A protein surface that mixes arginines, nonpolar side chains and an exposed stretch of β-strand poses a compound problem: a binder has to accommodate charge, shape and backbone geometry in the same small area. Here that surface belonged to a chemotaxis protein methyltransferase from Alphaproteobacteria, and the binder was an 88-residue miniprotein. All structures and outcomes described here were predicted by a model, and none was measured in an experiment.

Target sequence: MTASSLALRPTGGADDGDRIDDSSFSRIATLVNRQTGIRLPPSKRLMVEARLRRRVRACGQPNLAAYCRFLFQEGGLDREALHLIDVVTTNKTDFFRESDHFRFLAGPGLDAMLGRAGGGRRTRLKLWSAASSIGAEAYTIAMVLAEAAARGPGFDFTVLGTDISTAVLAHAKMAIYPTAFAAPVPEGLRHRYFMEARDPVRQEVRVVPELRARVSFARLNLMDTRYAVDSDFDAIFLRNVLIYFERDVQIAVVGRLIRHIRPGGFLFLGHSESGIAAELPLRQLAPATFQVE

Starting binder: MSEMEELINASEEAGKDFARLLRERGNLEEYFELEYTVTVEGKEYTVIISYNPDNDGFLTLEVYTADGKFVLVDSLNQEGEILYVRLA

Modelled complex:
């Protein structure tokens, strides 16, 4: 008699070759933390394994265990460390995330940066999107400023985007996104600043050339003791990345960024990250919006 | 076929000619730009096509009316085929 043994059920651990043991996970977490300051707690283990499977295939390894031996026992780490960091540290960002910052930027922040209330007239602004990821924040800043420049007396501007992940910087420079990813962009701005894929099956958009020309991208590790970028920025955005650092690191990173902001310029933090501002020479002007003193 | 679609198709032919000339030039380290005139339904348009080494392998195609009003911008592959379009 053949009983039905075809009732297949998912079980835990169904893919035994695709797990990282505790020692290897700890070494990966330590490497990433030393290089970036980002914590990878054990609760992130499954995410790390999933992202590293792309590197397993790219390195020609048969599984995660073999990949870890390649890294730590076979001399592979020197060549692979940057790629490993890239895939485990990528953060998703959205256009117009925490949109109140952009209302401030287009309104009272713009007037202050241009010096209109004090009778001065600046005509060139520099802004920095730190930890810019795939570029949604940087291009949001650029869209907001381009609209403001078109409505009133003109001004010029540039936006610097920086991140540690070379893969996300390449993506940001190409500026191609799924159409659904651009949904948070107001419809008028989507029409003005995005091109649509000619093949409708692709469902992709690309940022227009004139906006891309305003934004540059560079690799930068926030843990570096000096930042090899310009100074006297009118505003810096450092949003939704500090939560991955220990508090003393958060204070040190923000302290270094403040030195790149001109007196009276602005710092934007993520709303959940603004509590450290009390320890720094910053005056709060709006939620998560600070002026350098 | 709409007048706009005819213009897009005619501009793509200019894009392919530009791509051919770019390949024949053989210098992908310098900016290179050409201007074309296309006629659709008796109206003349200026088509400006450029290669910029910093544009990750894409070409840019811009269309203007004869009196200089912006009509559309495209991103093209290096074969001169239109991949992305934005209309005025």

In the starting complex, the binder's fifth strand ran alongside target E196 to R198, with further contacts from its first helix, fourth strand and loops. Each design was compared with its parent, the best design up to that point.

The first design carried N55D, in a binder loop where the asparagine hydrogen-bonded to target R206 and R212. Predicted affinity increased. The aspartate formed salt bridges with the same arginines, probably gaining from a complementary charge on a side chain of nearly unchanged shape. This design became the parent.

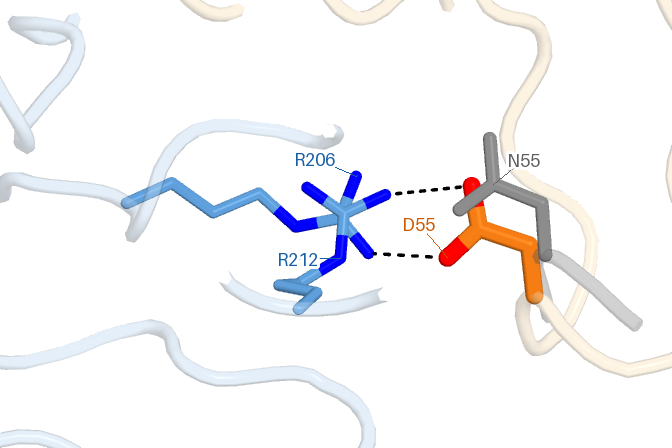
N55D beside target R206 and R212, with the old side chain in gray, the new one in orange and target residues in blue. These views use one predicted model apiece and draw its polar contacts as dashes; the description keeps to bonds found in a majority of the models.

The next design paired D54Y with D55I. Binder D54 only grazed target K173, while D55 held the new salt bridges. Computed binding went down sharply, and the parent was kept. The model could not place this binder reliably. Isoleucine cannot pair with arginine as a carboxylate does, which is a plausible cause, although the bulky tyrosine may have contributed.

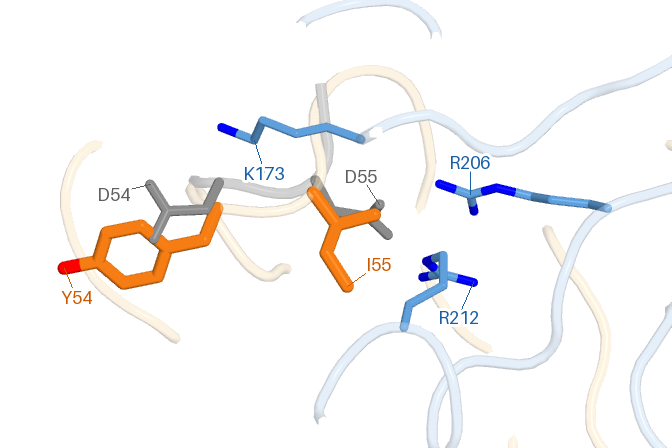
D54Y and D55I laid onto the parent's pose, with target K173, R206 and R212.

L83P altered the binder's fifth strand where its backbone hydrogen-bonded to that of target R198. The design was predicted to bind far worse and was dropped. No dependable pose emerged. Proline lacks an amide hydrogen and restricts the backbone, so it probably disturbed the strand geometry needed for pairing.

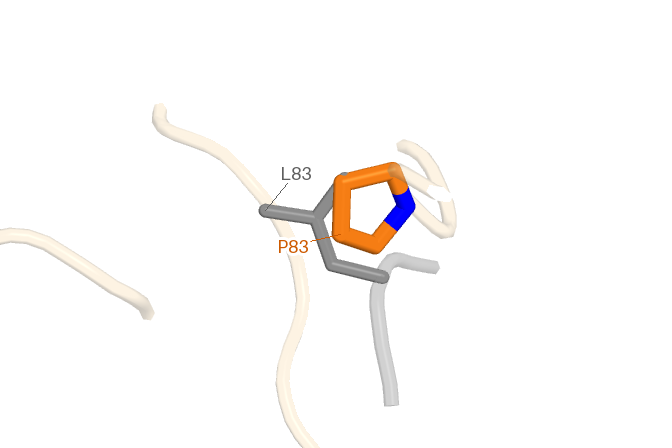
L83P laid onto the parent's pose, with no target residue near enough to be drawn.

In the binder's fourth strand, S75W replaced a serine that hydrogen-bonded to target R206. Predicted affinity decreased steeply, so the serine stayed. The arrangement of the complex became uncertain. The edit removed a hydroxyl and introduced a large indole, possibly where there was room for only a small polar group.

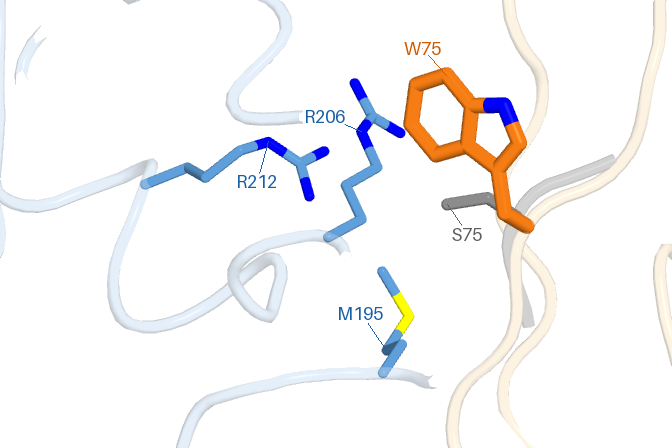
S75W superimposed on the parent's pose, near target M195, R206 and R212.

S75D was then combined with R86I. In the parent, binder S75 bonded to target R206, and binder R86 lay against target R192, F194 and M195. Computed binding fell far below the parent's, and neither edit was retained. There was no trustworthy pose to inspect. Aspartate might seem a natural partner for R206, but it may have fitted less well than serine, or the loss of the long arginine side chain may have been responsible.

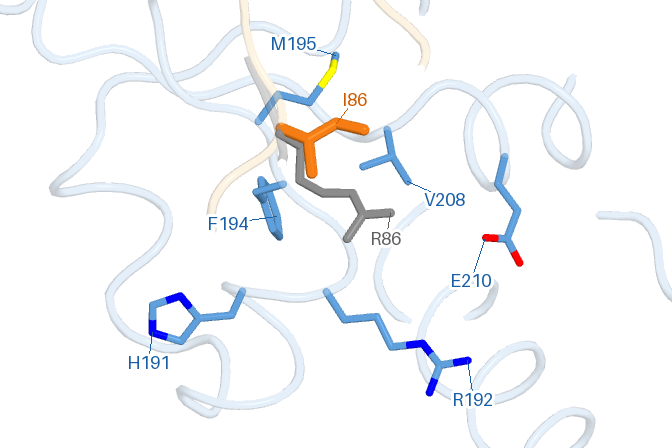
R86I with target H191, R192, F194, M195, V208 and E210.

Another design introduced glutamates through T39E and L83E. Binder T39, in the first strand, had no consistent contact with the target, whereas L83 paired with target R198 through its backbone. This design was predicted to bind much worse and was set aside. Its placement was unresolved. Glutamate can still make backbone hydrogen bonds, so the parent's contacts did not explain the loss. Together with L83P, it suggested that position 83 may need a nonpolar, strand-compatible residue, though T39E could also have been the cause.

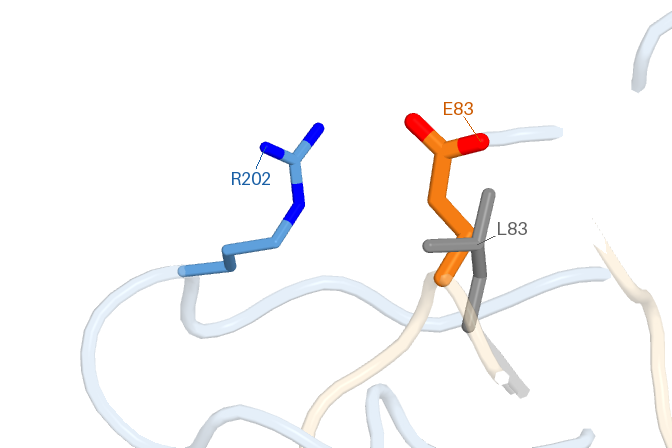
L83E laid onto the parent's pose, with target R202.

F58V shortened a binder loop residue whose ring rested on target M174 and R206. The result was a large decrease in predicted affinity, and F58 was kept. The model settled on no convincing complex. Valine is also hydrophobic, but it probably lacked the reach and flat face to cover the methionine and arginine side chains.

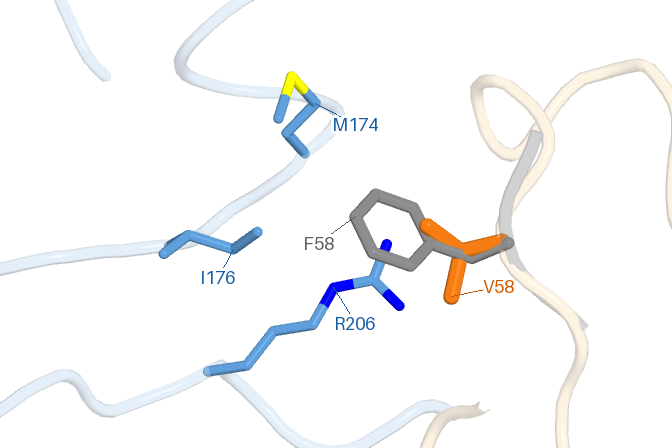
F58V placed in the parent's pose, beside target M174, I176 and R206.

I82V and Y84Q were made together. Binder I82 leaned on target R198. Binder Y84 nestled among target I176, M195, E196, A197, E204, V205 and R206, and hydrogen-bonded to E204. Computed binding went down, leaving the parent in place. The binder adopted a different pose in which neither new residue kept a stable contact. Losing the broadly engaged aromatic ring seemed the likelier cause, but this design could not separate the edits.

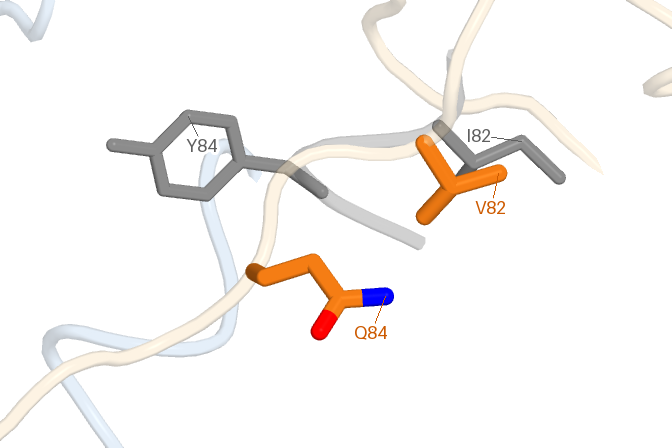
I82V and Y84Q, with the parent laid onto the new pose and no target residue close enough to be drawn.

On the binder's first helix, E12Q changed a glutamate that formed a salt bridge with target R198. The design was predicted to bind worse and was not carried forward. Glutamine only brushed R198. Because these side chains are similar in size, the negative charge was probably what had held the arginine.

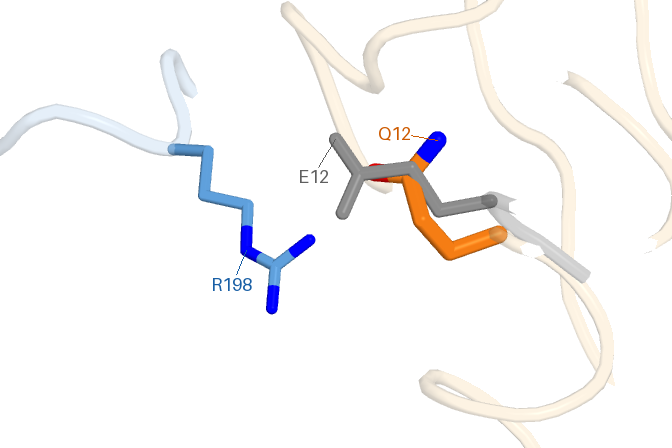
E12Q next to target R198.

S75M and V85H edited neighboring binder strands. S75 offered its hydroxyl to target R206, and V85 shared a backbone hydrogen bond with target E196. Predicted affinity decreased greatly, and both edits were discarded. No pose was reliable enough to assign new contacts. Methionine may have been too long and nonpolar for the serine's place, and histidine favors strands less than valine does; either could have mattered.

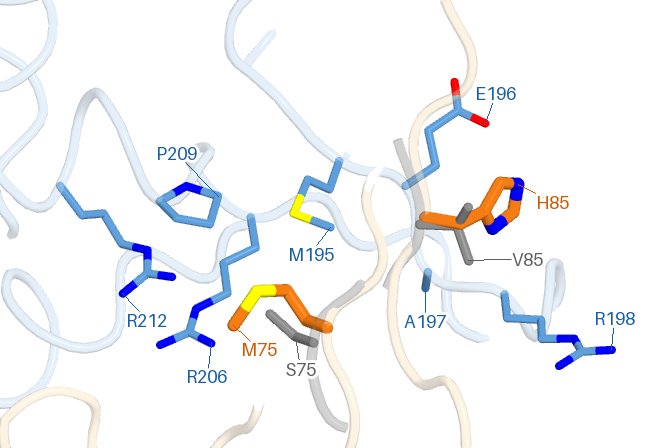
S75M and V85H with nearby target residues, including M195, E196, R206 and P209.

Y84K changed only the binder tyrosine that lay across the target strands around M195 and R206 and bonded to E204. Computed binding went down, and the tyrosine was retained. The pose shifted, and the lysine found no lasting partner, despite its potential to pair with a glutamate. As with glutamine, a flexible polar chain apparently could not replace the ring's packing.

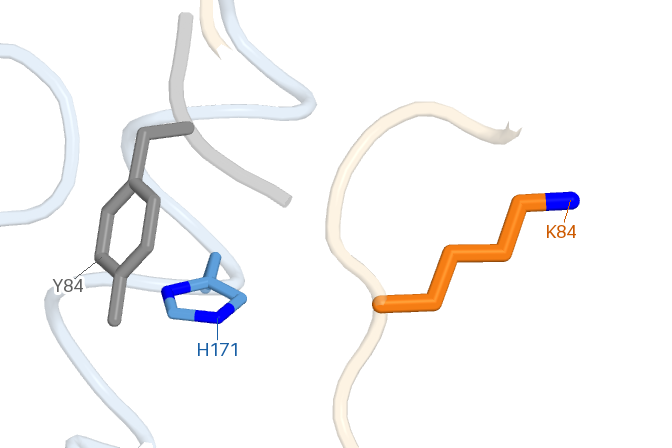
Y84K near target H171, with the parent laid onto the new pose.

Back in the binder loop, D56M replaced an aspartate that sat against target M174. This design was predicted to bind better. The methionine kept that contact and also reached A170 and K173 on the target helix. A flexible nonpolar chain probably suited the alanine, the methionine and the hydrocarbon part of the lysine better than a carboxylate did. D56M joined N55D in the parent.

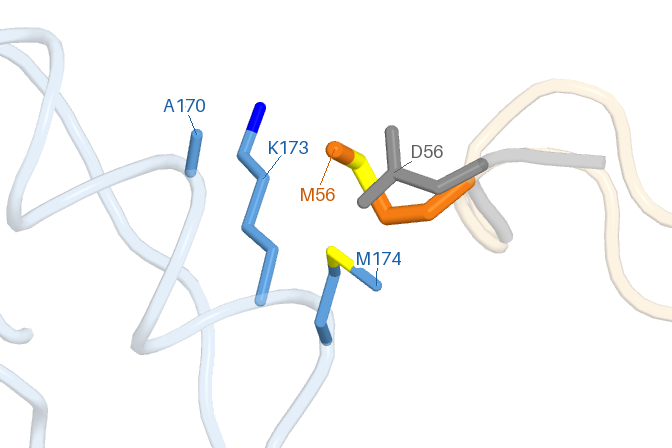
D56M against target A170, K173 and M174.

S75M was next paired with R86Y. Binder S75 still bonded to target R206, while binder R86 hydrogen-bonded to the backbone of target H191 and R192 and rested against R192 and M195. Computed binding dropped substantially, so the parent stood. The binder's position could not be established. Tyrosine may have been unable to reproduce the arginine's backbone bonds, but every design that replaced S75 had fared similarly, so the effect of R86Y remained unknown.

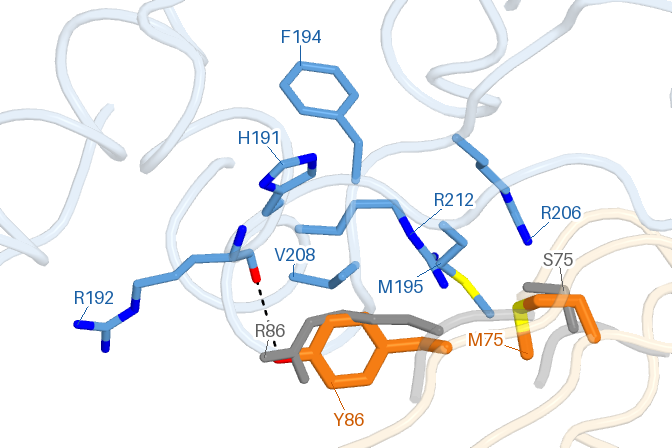
S75M and R86Y with nearby target residues, including H191, R192, M195 and R206.

D74A and L87I fell in the binder's fourth and fifth strands. D74 made only glancing contact with target M195, and L87 had no persistent target contact. Predicted affinity increased by a large margin, and both edits were adopted. A74 still only skimmed M195 and I87 gained no regular partner, so the contacts did not explain the result. Removing a charge near a methionine or adding a strand-favoring isoleucine might have helped, but neither edit was tested alone.

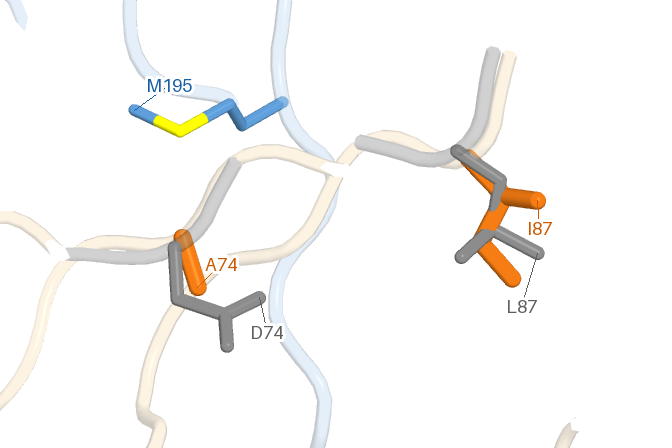
D74A and L87I, with target M195.

That design was the best overall. It carried N55D, D56M, D74A and L87I, had a confidently modelled interface, and was predicted to bind far better than the start.

Final binder: MSEMEELINASEEAGKDFARLLRERGNLEEYFELEYTVTVEGKEYTVIISYNPDDMGFLTLEVYTADGKFVLVASLNQEGEILYVRIA

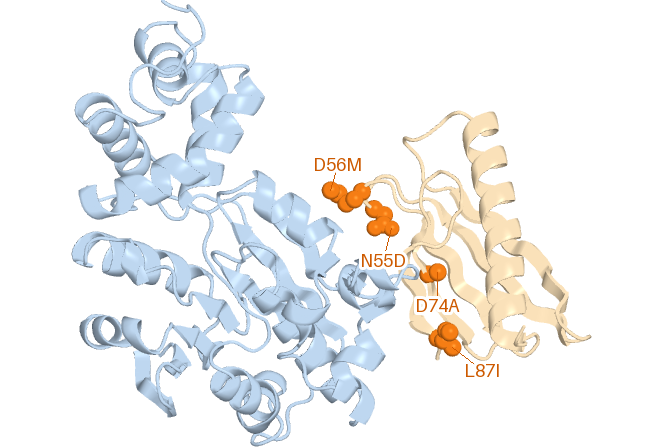
The whole final complex, with the target in pale blue, the binder in pale orange and the side chains that differ from the start as orange spheres.

For this target, the predictions favored a binder strand paired with target E196 and R198 through V85 and L83, with aromatic side chains at binder positions 84 and 58 covering the surface around target I176 and R206. They favored acidic residues at binder position 55, facing target R206 and R212, and at position 12, facing target R198. At binder position 56, against the target helix, they preferred methionine to aspartate. The best computed design also kept a small hydroxyl at 75 and arginine at 86, although the arginine was never changed alone, and it gained from A74 and I87 as a pair. The predictions argued against proline in the pairing strand, bulk at 75, a neutral amide at 12, and giving up the ring at either 58 or 84.